# Nanobody variants against a bacterial plasmid stabilization protein

Target, a plasmid stabilization protein: MNNTTHYENVNFLRELAENLPRIMPSDNATRNAELLQRLANEELAQAEYEERVRAKVAIARADSRPGITTEQLRQQLQNRYQALRDDV

Starting nanobody (VHH): EVQLVESGGGLVQPGRSLTLSCAASGFTNSFYFMGWYRQAPGKQRELVAAIIAEVTLYADSVKGRFTISRDNAKNSIYLQMNSLRPEDTALYYCAKAERLRLEAFVNGDMDYWGQGTQVTVSS

Predicted structure:
């Protein structure tokens, strides 16, 4: 899924959560709105993660060094992913 | 190409149960809104139940009686309908939105629809 689709999903989930009591009034509306907000936050985090990975892959591909193995590229991406996760 | 195929409808007595199935094929996106809508004769189509990732939503008229679920391995959603009533009689549709938008959810303006499966609850 590309980042545009992720951000569209975030907007939908937040908009639905905000309007749920009006659109589908029920005794669970508040709880469902909370769950939709959490899902929106997870979707946003995924979009930001994928954007960071794409940027790092673009940097690695722009590097004109001799070709690296698939395993070496995987390892470079994994190391950068760990750094991003630890950078909270 | 995208296809949604419903099955499991039929004629049952009040108080009985049915399970509807919707098999989806041809989709390239993993995150999506899917749901069940129904249309009784002379009425507008209405949302019955929806599943968005792990979140399930139900119309008040079916809450506690119907359960929506998803099997990602089979690319399918299901609607377990218990304690059926005559007012549940309708043509039941599976639907999916290509992109998630509030107006698609609210107005039933979904991108993909199945052909529908008839549920009739009568003595």

The site was mostly helical and hydrophobic. With each chain numbered sequentially, the nanobody's CDR1 lay against target Asn9 and Leu13, CDR2 covered target Leu20, Met24, Leu35, Leu36 and Leu39, and CDR3 ran along target Phe12, Leu16 and Ile23. All structures and effects here came from comparing computed models, and none was measured. Each design was made from the best so far, called the baseline, and judged against it.

## CDR2 and the surface around target Phe12

The first design carried A53N, at a CDR2 alanine that rested against target Leu39. It was predicted to bind better and became the baseline. Asn53 met the same leucine, so the contacts did not explain the gain.

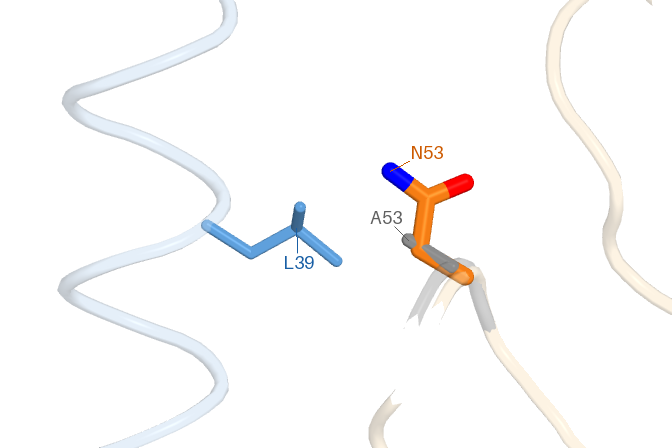
A53N beside target Leu39, with the old side chain in gray, the new one in orange and the target in blue. Dashes in these pictures mark polar contacts in a single prediction; the discussion ignores those that don't recur across predictions.

Next, F33I in CDR1 and L100I in CDR3 changed residues that both leaned on target Phe12. The pair was predicted to be harmless but no help, and was not kept. Both isoleucines still reached Phe12, suggesting that this ring could accept different hydrophobic partners.

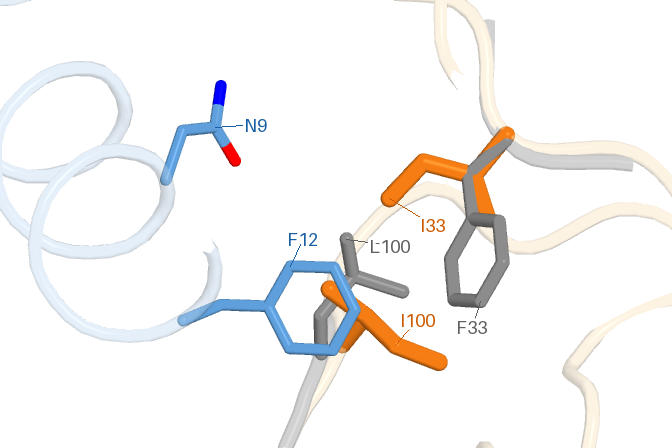
F33I and L100I with target Asn9 and Phe12.

N53V replaced the asparagine next to target Leu39 with a branched hydrophobic residue. This was predicted to diminish binding. Val53 kept the Leu39 contact, but binder Phe33 and Phe105 came off target Phe12 as binder Ile52 moved onto it. Branching so near the backbone may have shifted how the loop sat.

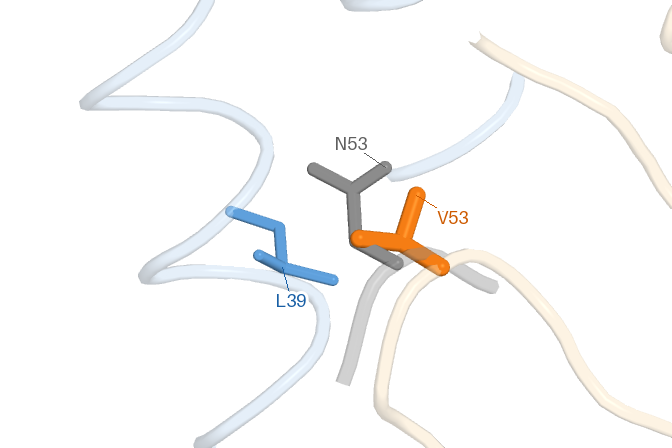
N53V next to target Leu39.

N53W put a much larger side chain at the same spot by target Leu39. Predicted binding was about unchanged, and Asn53 stayed. The tryptophan reached target Asn9 and Leu13 as well as Leu39, while binder Phe31 let go of Asn9 and Leu13. One ring seemed simply to have taken over from another.

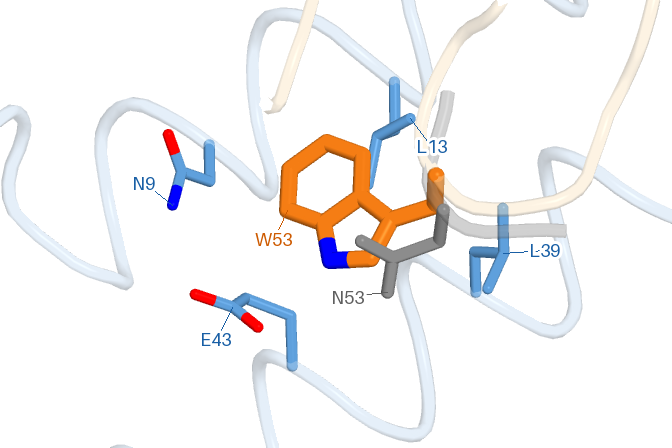
N53W among target Asn9, Leu13, Leu39 and Glu43.

V55F and A59W enlarged two CDR2 residues: Val55, which sat on target Leu35 and Leu36, and Ala59, which only grazed target Met24. The design was predicted to bind worse and could not be placed reliably on the target. Crowding against the leucines was a plausible cause, although neither mutation was tried alone.

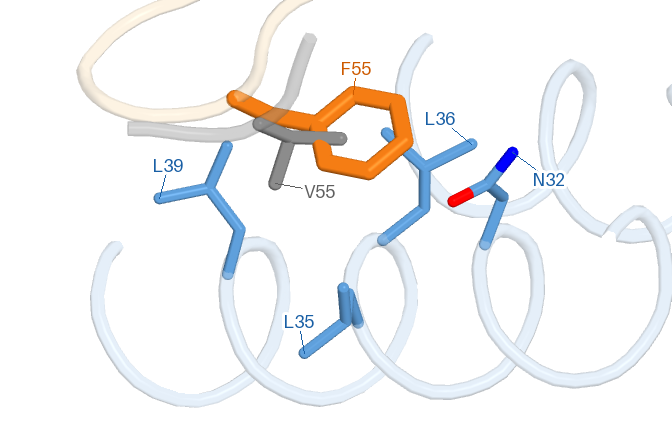
V55F with target Asn32, Leu35, Leu36 and Leu39.

## Binder positions 31 and 52

F31H put a smaller, more polar ring in CDR1, where the phenylalanine touched target Met1, Asn9 and Leu13. The mutation was predicted to be harmful. His31 found no lasting partner, and binder Phe33 lost target Phe12. The patch around Leu13 probably needed a more hydrophobic side chain.

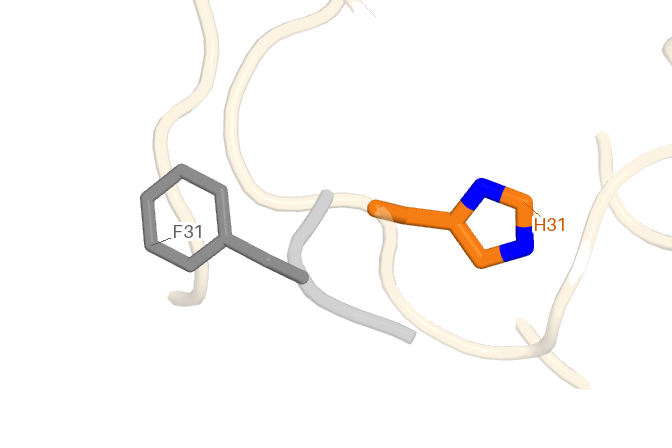
F31H, with the old binder laid onto the new pose and no target residue near enough to draw.

I52L moved the branch point of a CDR2 side chain that contacted target Leu39. It was predicted to bind worse, and the modelled complex was too uncertain to show new contacts. Since the two residues are isomers, shape was a likelier cause than hydrophobicity.

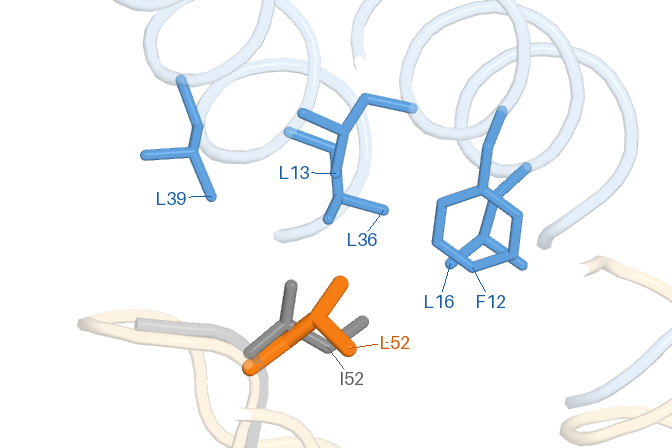
I52L with target Phe12, Leu13, Leu16, Leu36 and Leu39.

The next design combined I52L, by target Leu39, with F33Y, which added a hydroxyl to the ring lying on target Phe12. Together they were predicted to diminish binding. Leu52 now met Phe12, while Tyr33 hardly reached it. As I52L had been unfavorable by itself, the tyrosine could not be assigned the blame.

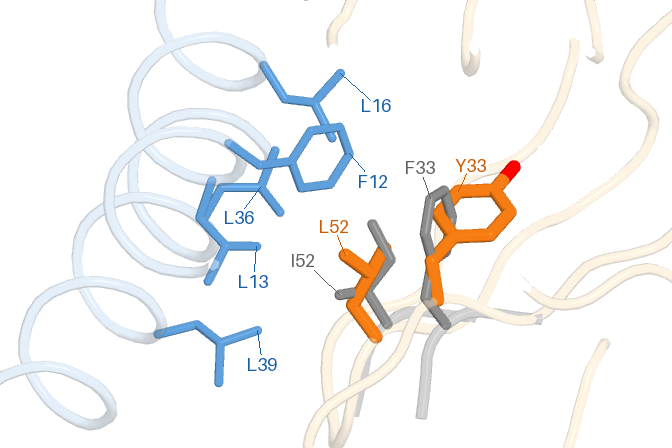
I52L and F33Y near target Phe12, Leu36 and Leu39.

I52V kept the branching of the isoleucine against target Leu39 but removed a carbon. This too was predicted to be harmful. Val52 touched target Leu36 instead, and binder Leu100 picked up target Asn9. The shorter side chain may have filled the space among the target's leucines less well.

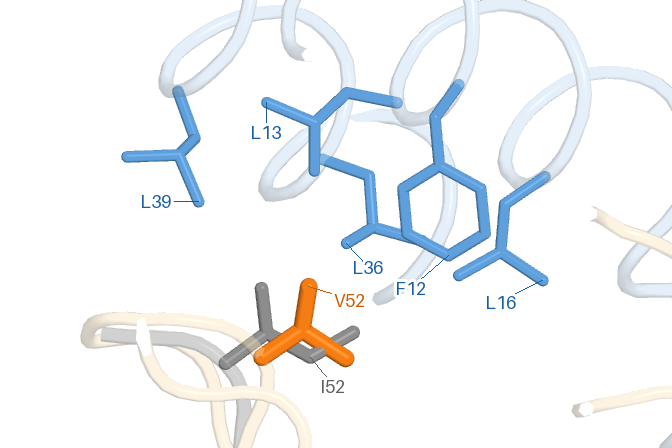
I52V facing target Phe12, Leu13, Leu16, Leu36 and Leu39.

## Target Ile23, Met24 and the neighboring leucines

L57D and Y58H altered adjacent CDR2 residues. Leu57 had nestled against target Leu20, Met24 and Asn32, whereas Tyr58 just brushed Met24. The design was predicted to bind far worse, and no dependable binding mode emerged. The cost of burying an aspartate's charge on a largely nonpolar surface was the likeliest reason, though the histidine may have contributed.

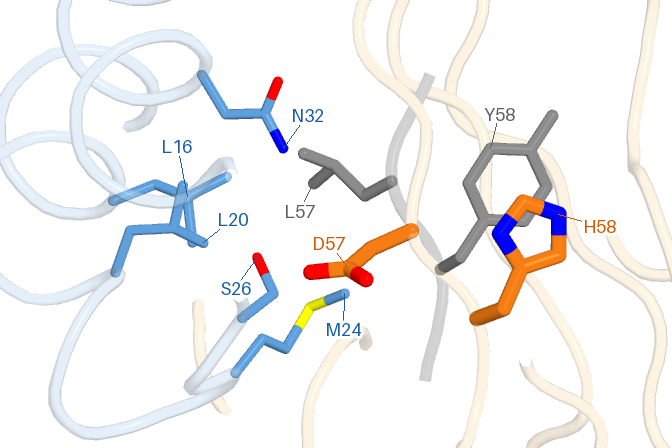
L57D and Y58H with target Leu20, Met24 and Asn32.

Y58R and V106E brought charges to the CDR2 tyrosine at the fringe of target Met24 and to a CDR3 valine on target Ile23. They were predicted to leave binding much as it was, and the baseline stood. Arg58 stayed peripheral, while Glu106 kept Ile23 and formed a salt bridge with target Arg22. The bridge from binder Arg99 to target Glu8 disappeared, perhaps cancelling any benefit.

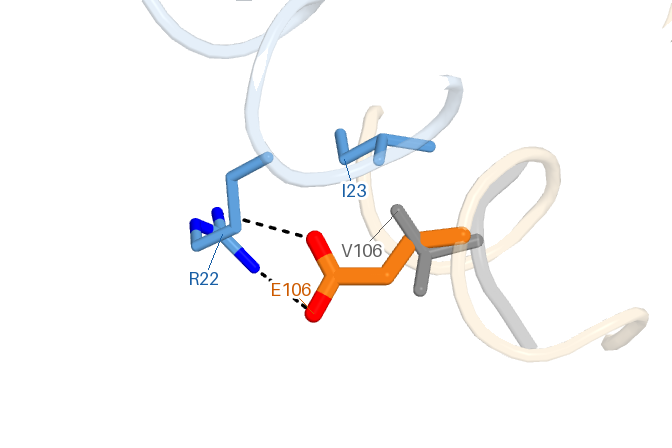
V106E beside target Arg22 and Ile23.

Y58L and A59W changed two CDR2 residues that each only skimmed target Met24. The pair was predicted to be neutral and was not carried forward. Trp59 settled onto Met24, but binder Leu47 in the framework lost that methionine, and binder Leu57 lost target Leu20. Again, a tryptophan appeared to gain packing at its neighbors' expense.

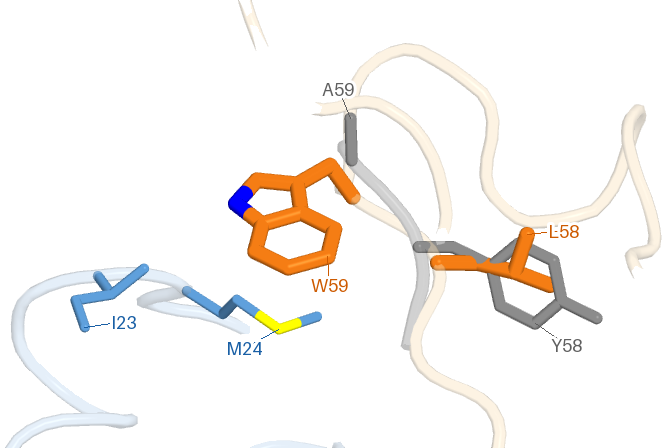
Y58L and A59W by target Ile23 and Met24.

I52M offered a flexible, unbranched chain in place of the CDR2 isoleucine on target Leu39. It was predicted to bind worse, with no trustworthy placement to inspect. With leucine and valine also falling short, the position seemed to depend on isoleucine's particular size and shape.

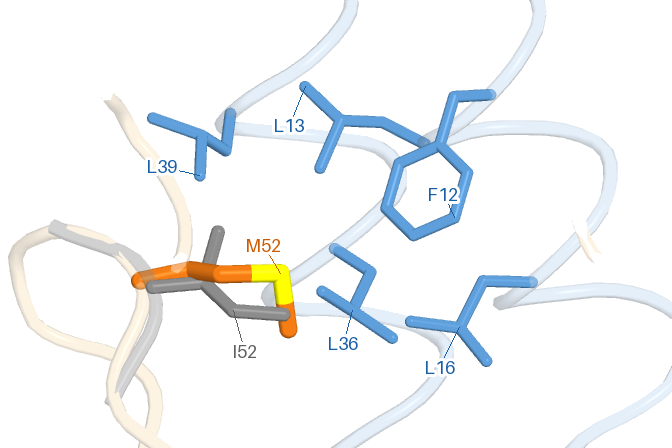
I52M amid target Phe12, Leu13, Leu16, Leu36 and Leu39.

V55L lengthened the CDR2 valine on target Leu35 and Leu36, while L102N made a polar residue of the CDR3 leucine on target Leu16, Asn19 and Ile23. The combination was predicted to diminish binding sharply, and the complex could not be modelled with confidence. Crowding at position 55, lost hydrophobic burial at 102, or both could have been responsible.

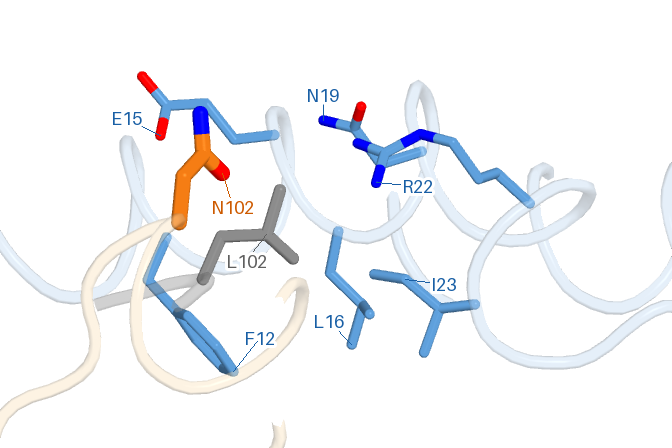
L102N with target Glu15, Leu16, Asn19 and Ile23.

## CDR1 and CDR3 along the target's Phe12 helix

F33L exchanged the CDR1 ring on target Phe12 for a leucine, and Y58M replaced the CDR2 tyrosine at the edge of target Met24. This design was predicted to boost binding, and both mutations entered the baseline. Leu33 held on to Phe12 and Met58 remained marginal, while binder Phe31 gained target Glu43 and binder Leu100 gained target Asn9. The loops may have seated more closely, but the credit could not be divided between the mutations.

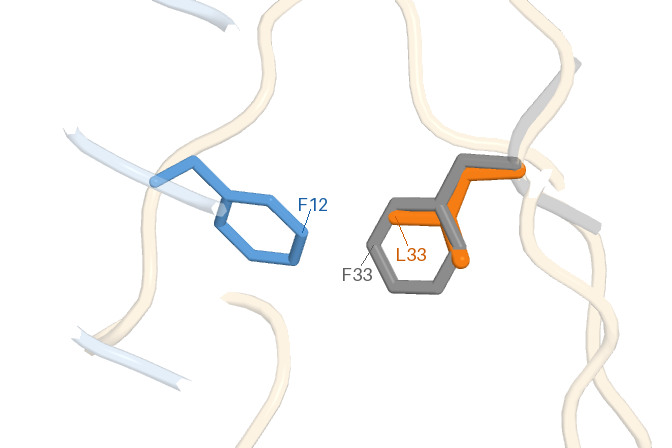
F33L against target Phe12.

F31I removed the CDR1 ring that now spanned target Asn9, Leu13, Leu39 and Glu43. It was predicted to be helpful and was kept. Ile31 retained all but Leu39. Hydrogen bonds appeared from binder Asn29 to target Asn9 and from binder Ser30 to target Glu43, and binder Ile52 reached target Leu36. Unlike histidine, tried on the earlier baseline, isoleucine probably preserved hydrophobic packing while letting its polar neighbors approach.

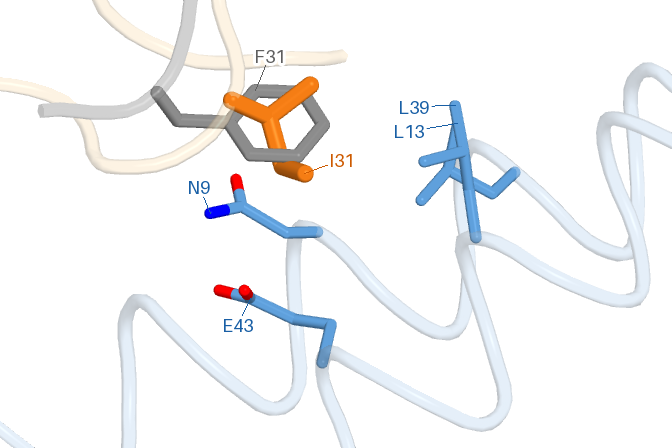
F31I with target Asn9, Leu13, Leu39 and Glu43.

S30H and L102F introduced rings into CDR1 and CDR3. Ser30 had touched target Met1 and hydrogen-bonded to Glu43, and Leu102 had lain across target Phe12, Glu15, Leu16 and Ile23. The design was predicted to bind about equally well, so the baseline stayed. His30 reproduced the serine's contacts and Phe102 traded target Phe12 for Asn19, so the extra bulk apparently added little.

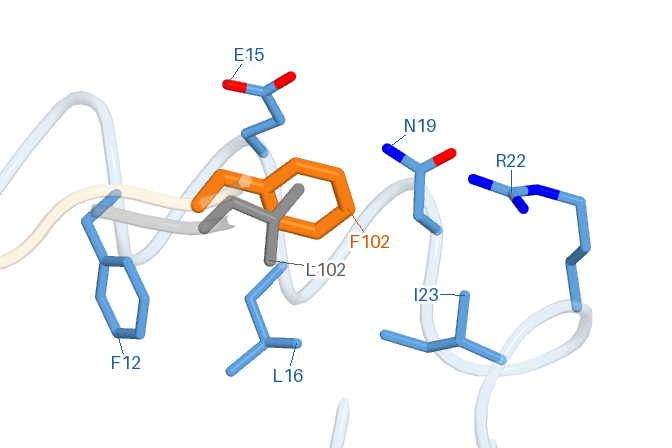
L102F alongside target Phe12, Glu15, Leu16, Asn19 and Ile23.

## The interface as a whole

The best design carried F31I, F33L, A53N and Y58M. It was predicted to bind far better than the start, although its modelled interface was only moderately confident.

Its sequence: EVQLVESGGGLVQPGRSLTLSCAASGFTNSIYLMGWYRQAPGKQRELVAAIINEVTLMADSVKGRFTISRDNAKNSIYLQMNSLRPEDTALYYCAKAERLRLEAFVNGDMDYWGQGTQVTVSS

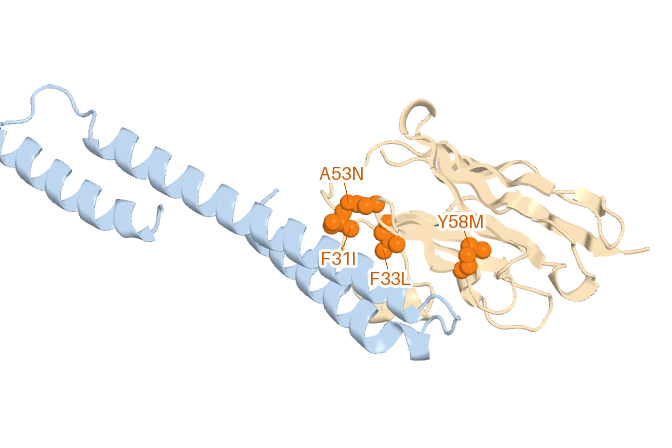
The final complex, with the target in pale blue, the binder in pale orange and the side chains that differ from the start as orange spheres.

The predictions favored medium-sized aliphatic side chains on this target's hydrophobic face. Binder Ile31 covered target Leu13, binder Leu33, Ile52 and Leu100 gathered around target Phe12, binder Val55 met target Leu35 and Leu36, and binder Leu57 met target Leu20 and Met24. In CDR3, Leu102 and the aromatic Phe105 covered target Leu16. Polar residues suited the margins, with asparagine the choice at binder position 53, hydrogen bonds from binder Asn29 and Ser30, and salt bridges from binder Lys63 and Arg99 to target Asp27 and Glu8, respectively. Binder position 58 accepted varied chemistry.

The predictions argued against histidine at binder position 31, valine at 53 and every replacement tried for Ile52. On the less direct evidence of paired mutations, they also discouraged larger residues at 55 and polar or charged ones at 57 and 102. Tryptophans or salt bridges that came at the cost of existing contacts brought no predicted gain.